# Side chains at the interface between a minibinder and PurS

A tyrosine in a surface loop marks the binding site on the target, the PurS subunit of phosphoribosylformylglycinamidine synthase from a Candidatus Woesearchaeota archaeon. Asparagines and a glutamate precede it in the loop, and nearby helices add both aliphatic and charged side chains.

Target sequence: MPAKTVEMIVSLKVPDTTAITALQTLQKIGFSKIRNVGRYDYYKFSIEGNEEKFRSQICKADILVNANKHAYTFSIPRENNIKILVKNINDDGSIILATLKNRLGFKNIEKIEKGTLWSLTIEADEKEAGKIADKAAKELLVNENYQEYKILGD

Starting minibinder, 87 residues: SKETRELFAKVAAILKEGVQKGMSRQGMIQLAESLLELLKDGDSPAAKFAKVFLRSVQKDLRKSGDSADDVEKALLRQHFKFKNYLN

All structures and binding outcomes described here come from computation, and none has been measured.

In the starting model, the binder's third helix lays Phe49, Val52 and Ser56 along target Asn145 and Tyr146. Its fourth helix runs from target Lys28 and Ile29, past Leu140, to the same loop. Each design is compared with the working design, the best so far, which is initially the starting sequence.

## F49V/E72Y/N84G

The combination F49V/E72Y/N84G is predicted to be severely damaging. Binder Phe49 rests against target Tyr146, which the shorter valine only grazes. In the fourth helix, Tyr72 is as marginal to target Lys28 as the glutamate it replaces, and Gly84 gives up faint contacts with target Thr18, Trp118 and Leu141.

Poorer cover of the tyrosine and a helix loosened by glycine are both plausible causes, but they cannot be separated. The starting sequence is retained.

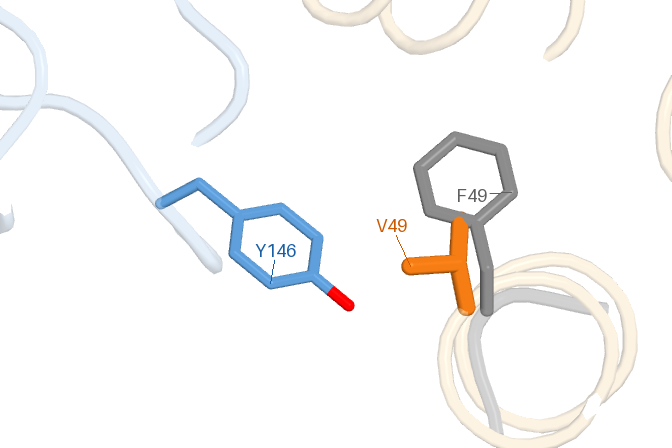
F49V is shown beside target Tyr146, with the old side chain in gray, the new one in orange and the target in blue. Throughout, dashed lines are the polar contacts of just the one model drawn; a bond that most other predictions lack is treated as absent in the text.

## V52P/N84Q

With V52P/N84Q, predicted binding is reduced. Binder Val52 sits against target Asn145 and Tyr146, whereas proline just brushes the tyrosine, and the hydrogen bond from binder Ser56 to Asn145 disappears. Gln84 gains hydrogen bonds to target Gln147 and the backbone of Leu141.

Proline lacks the amide hydrogen that a helix needs, so disturbance of the third helix may outweigh these gains. Neither substitution is kept.

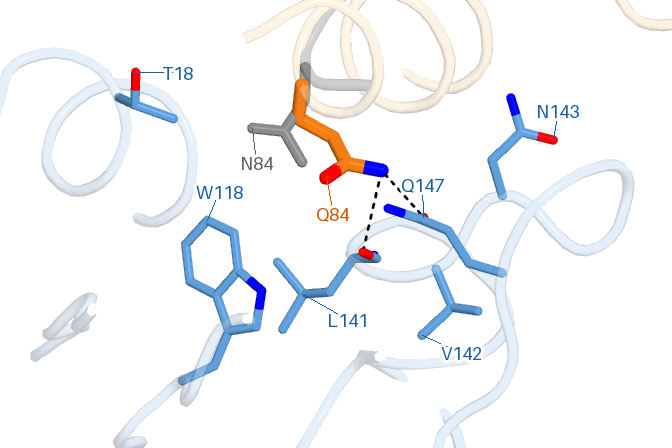
N84Q is shown among target residues including Trp118, Leu141 and Gln147.

## K81R

The substitution K81R is predicted to diminish binding. Lys81, in the binder's fourth helix, lies along target Glu139, Leu140, Val142 and Asn143, donates a hydrogen bond to the Lys138 backbone and forms a salt bridge with Glu144. Arginine keeps the salt bridge but loses Lys138, Glu139 and Val142, and binder Ser56 again loses its hydrogen bond.

Since the charge is unchanged, the compact amine of lysine probably fits better than a broad guanidinium group. Lysine stays.

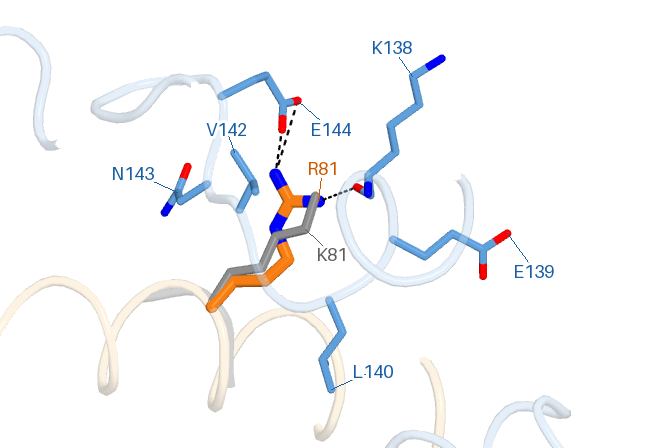
K81R is shown against the target segment from Lys138 to Glu144.

## V52H/S56K/E72I

The design carrying V52H/S56K/E72I is predicted to bind much worse. Beforehand, binder Val52 and Ser56 engage target Asn145, with Val52 also meeting Tyr146, while Glu72 lies at the fringe of target Lys28. Afterward the binder cannot be placed reliably, so no new contacts can be described. Larger side chains may crowd the target loop, but that is conjecture. The set is discarded.

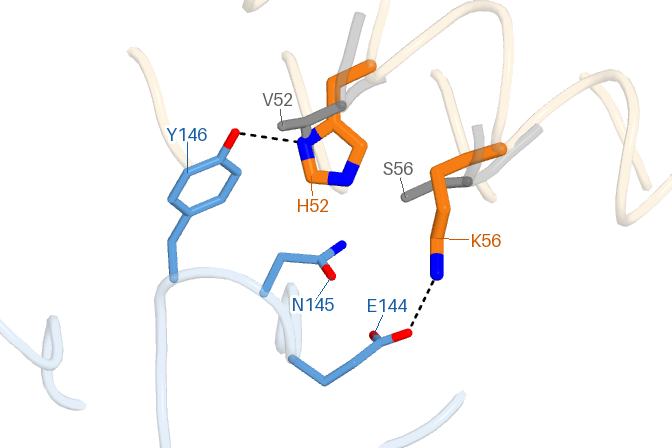
V52H/S56K is shown with target Glu144, Asn145 and Tyr146.

## Q26D

Q26D is predicted to be advantageous. Position 26 lies in the binder's second helix, where neither glutamine nor aspartate makes a lasting contact with the target. The contacts therefore do not explain the gain, although an effect on the binder's fold or overall charge is possible. Asp26 enters the working design.

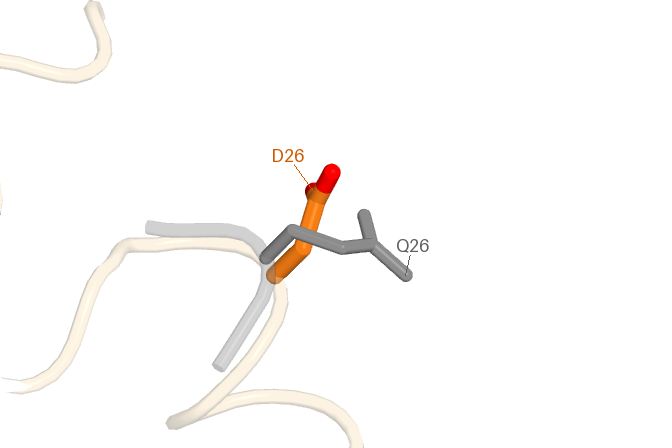
Q26D is shown with no target residue near enough to draw.

## E33Q/L38A

Predicted binding is greatly improved by E33Q/L38A. Both positions belong to the binder's second helix and stay clear of the interface before and after. One substitution removes a negative charge and the other shrinks a hydrophobic side chain, which might alter how the helices settle together. No contact accounts for the result, and neither can be credited alone. Both are carried forward.

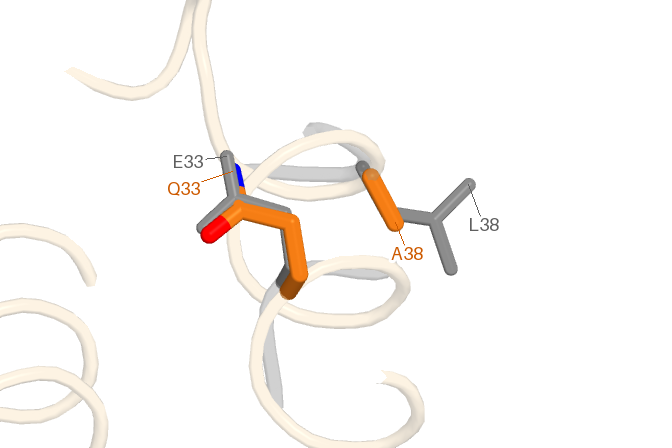
E33Q/L38A is shown without any target residue in range.

## R77K/K81L

Under R77K/K81L, the modelled interface deteriorates sharply. In the fourth helix, binder Arg77 leans on target Ile29 and Glu139; lysine keeps Ile29, reaches Leu140 and forms a salt bridge with Glu139. Leu81 still meets target Leu140, Val142 and Asn143, but it cannot bond to the Lys138 backbone or pair with Glu144.

Binder Lys59 takes up a salt bridge with Glu144, while Ser56 loses its hydrogen bond. Loss of the Lys81 amine is a likely cause, consistent with K81R, though position 77 may contribute. The pair is dropped.

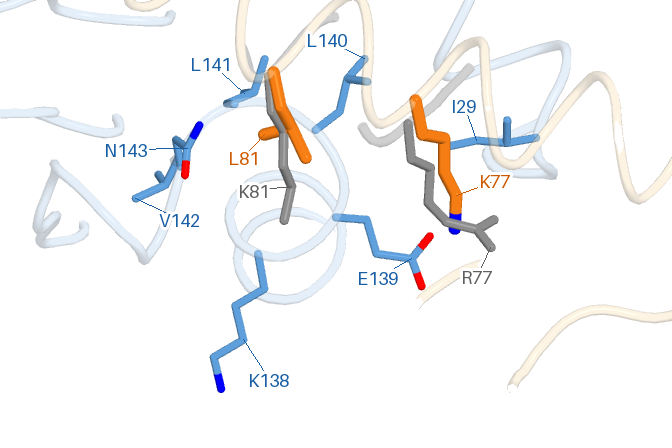
R77K/K81L is shown with target Ile29 and the stretch from Lys138 to Asn143.

## E3P/M23E/D69S

Together, E3P/M23E/D69S are predicted to boost binding. They fall in the binder's first helix, a loop and the fourth helix, respectively. None of the old or new side chains holds a persistent target contact, so the interface offers no explanation. All three join the working design.

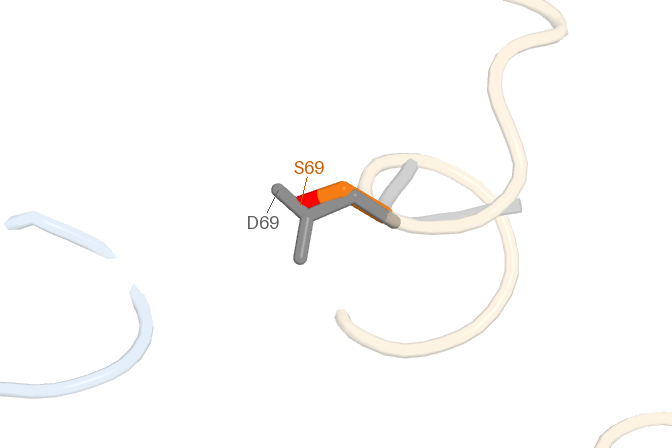
D69S is shown with no target residue close by.

## F49E/K81R

F49E/K81R is predicted to diminish binding substantially. Binder Glu49 remains against target Tyr146 and adds a hydrogen bond to it. In the working design, Lys81 now bonds to the backbones of target Lys138 and Val142; arginine bonds to those of Lys138 and Glu139 and loses the Glu144 salt bridge, which binder Lys59 picks up.

K81R is already unfavorable in the starting sequence. The larger loss here may reflect the added cost of stripping water from a carboxylate beside the tyrosine. Neither substitution is adopted.

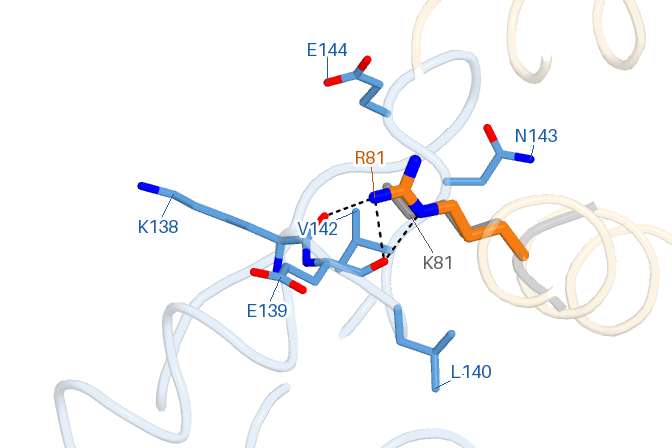
K81R is shown with target residues including Lys138, Glu139, Val142 and Glu144.

## K73W

With K73W, the design is predicted to bind worse. Lysine and tryptophan both reach target Ile29 from the fourth helix, but the neighboring contacts shift. Binder Glu72 loses the salt bridge it now makes with target Lys28, and Leu76 also leaves that lysine. Binder Arg77 trades target Ile29 for polar bonds to Glu139. The bulky indole seems to displace its neighbors, and Lys73 is retained.

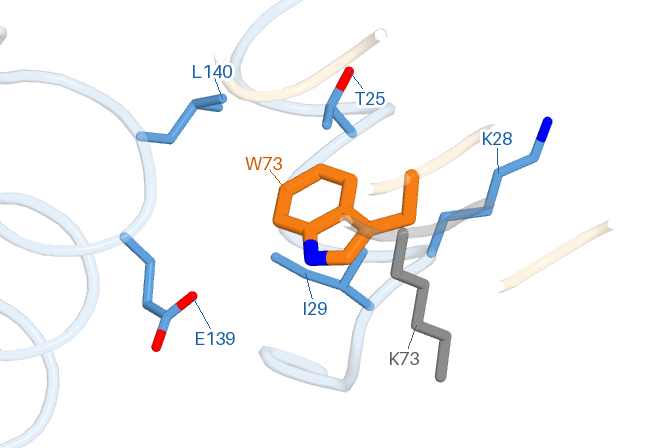
K73W is shown near target Thr25, Lys28, Ile29, Glu139 and Leu140.

## F80L

The modelled interface deteriorates markedly with F80L. From the fourth helix, binder Phe80 spans target Thr18, Thr21, Ala22 and Leu140. Leucine keeps Thr21 and Leu140 and finds Thr25, but it no longer reaches Thr18 or Ala22. Binder Ser56 and Lys81 also lose hold of target Asn145 and Glu139, respectively.

Hydrophobicity alone appears insufficient here, and the patch probably needs the length and flat face of the ring. Phe80 stays.

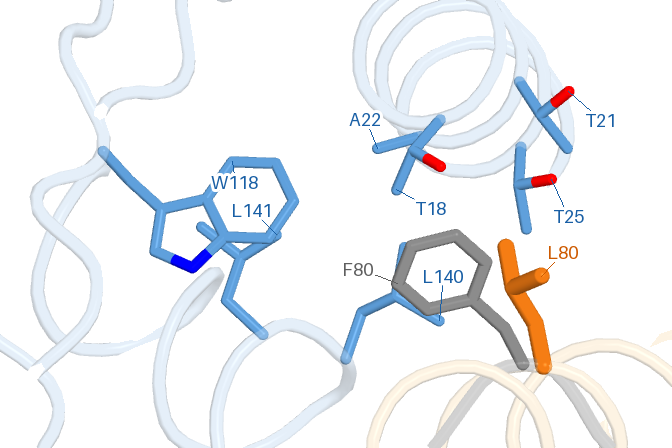
F80L is shown among target residues including Thr18, Thr21, Ala22, Thr25 and Leu140.

## F82V

F82V is predicted to be highly damaging. Binder Phe82, also in the fourth helix, lies against target Asn143 and Tyr146. Valine scarcely reaches the asparagine and misses the tyrosine, and a new contact between binder Asn84 and target Trp118 does not compensate. Lost packing is the likely reason, perhaps compounded by the low helix propensity of valine. The substitution is rejected.

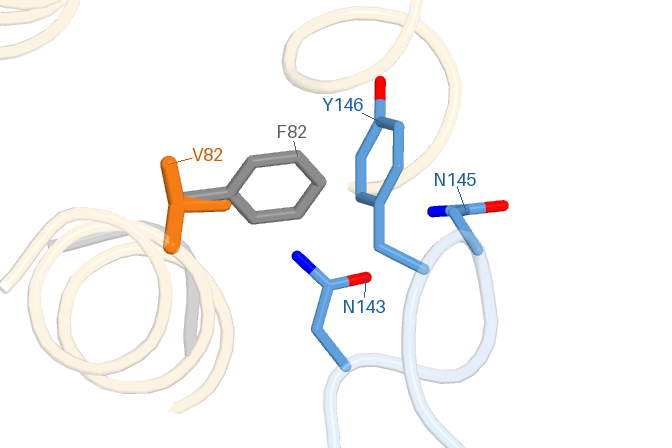
F82V is shown beside target Asn143, Asn145 and Tyr146.

## F49L

Predicted binding is essentially unchanged by F49L. Leucine rests on target Tyr146 as phenylalanine does, which suggests that binder position 49 needs a nonpolar side chain of adequate reach, aromatic or not. The same exchange is costly at position 80, so how conservative a substitution is depends on its surroundings. The working design keeps Phe49.

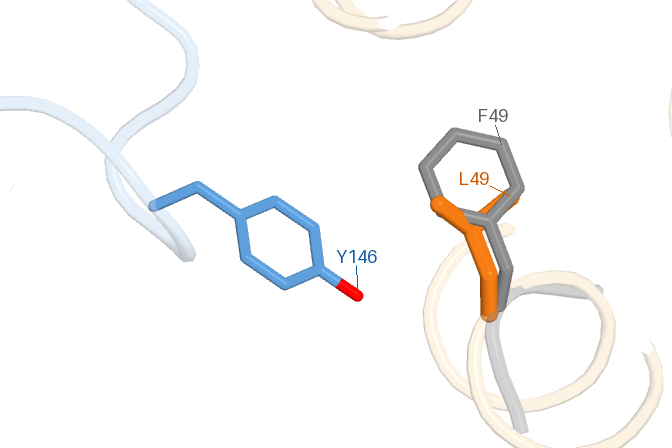
F49L is shown next to target Tyr146.

## L76I/R77H

L76I/R77H leaves predicted binding greatly reduced. Binder Ile76 preserves the contact that leucine makes with target Lys28. His77 keeps target Ile29 but loses Glu139, an acidic residue that probably suits long, positive arginine better than shorter, largely neutral histidine. The branching of isoleucine next to the backbone could also strain the fourth helix. Neither is carried forward.

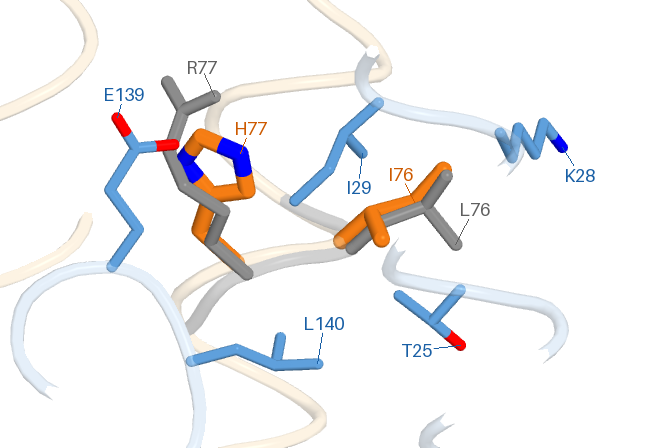
L76I/R77H is shown with target Thr25, Lys28, Ile29, Glu139 and Leu140.

## F49D/L76Q

The F49D/L76Q design is predicted to bind worse. Binder Asp49 exchanges packing against target Tyr146 for a hydrogen bond, while Gln76 lies against target Lys28 as leucine does. Both substitutions replace nonpolar surface with polar groups, which may be costly to bury, and either could be responsible. The working design stands.

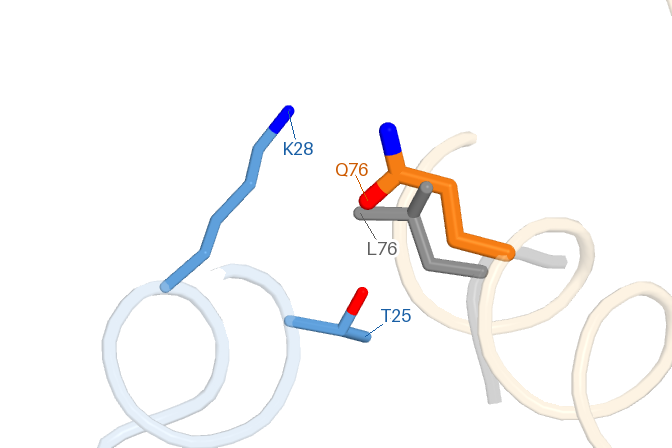
L76Q is shown beside target Thr25 and Lys28.

## The final design: E3P/M23E/Q26D/E33Q/L38A/D69S

The best design overall is: SKPTRELFAKVAAILKEGVQKGESRDGMIQLAQSLLEALKDGDSPAAKFAKVFLRSVQKDLRKSGDSASDVEKALLRQHFKFKNYLN

It is predicted to bind much better than the starting sequence, and its interface is modelled with confidence. None of its six substitutions makes a stable target contact. The original interface residues all remain, and the model adds a salt bridge from binder Glu72 to target Lys28, a contact from Phe80 to target Thr18 and a hydrogen bond from Lys81 to the target Val142 backbone.

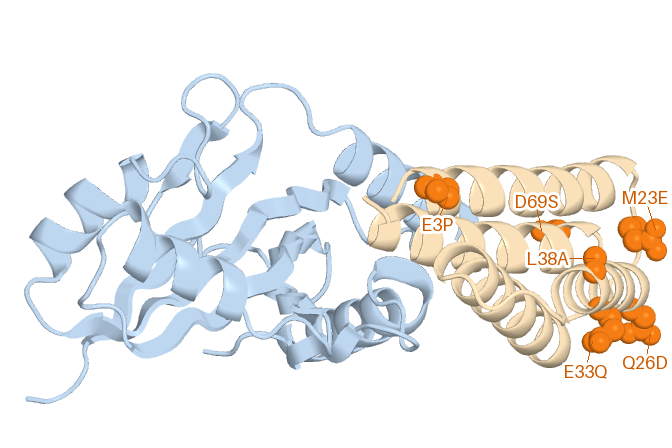
The final complex is shown with the target in pale blue, the binder in pale orange and the side chains that differ from the start as orange spheres.

## What the predictions favor against PurS

The clearest preferences lie in the binder's fourth helix. The predictions favor phenylalanine at 80 for the patch around target Ala22 and Leu140, and at 82 for Asn143 and Tyr146. Between them they favor lysine at 81, which reaches both backbone carbonyls and Glu144 on the target. Lysine is also preferred to tryptophan at 73.

In the third helix, phenylalanine or leucine serves at 49 to cover target Tyr146. Binder Val52, Ser56, Leu76 and Arg77 appear worth keeping, though that evidence comes only from combined substitutions. Binder Tyr85 also meets Tyr146 but is untested.

The predictions disfavor shrinking Phe80 or Phe82 and replacing Lys81, even with arginine. Less certainly, they disfavor short or acidic side chains at 49 and proline or glycine within the contacting helices. An extra hydrogen bond or salt bridge does not ensure better predicted binding. The favored course is to preserve the contacting face and vary positions away from it.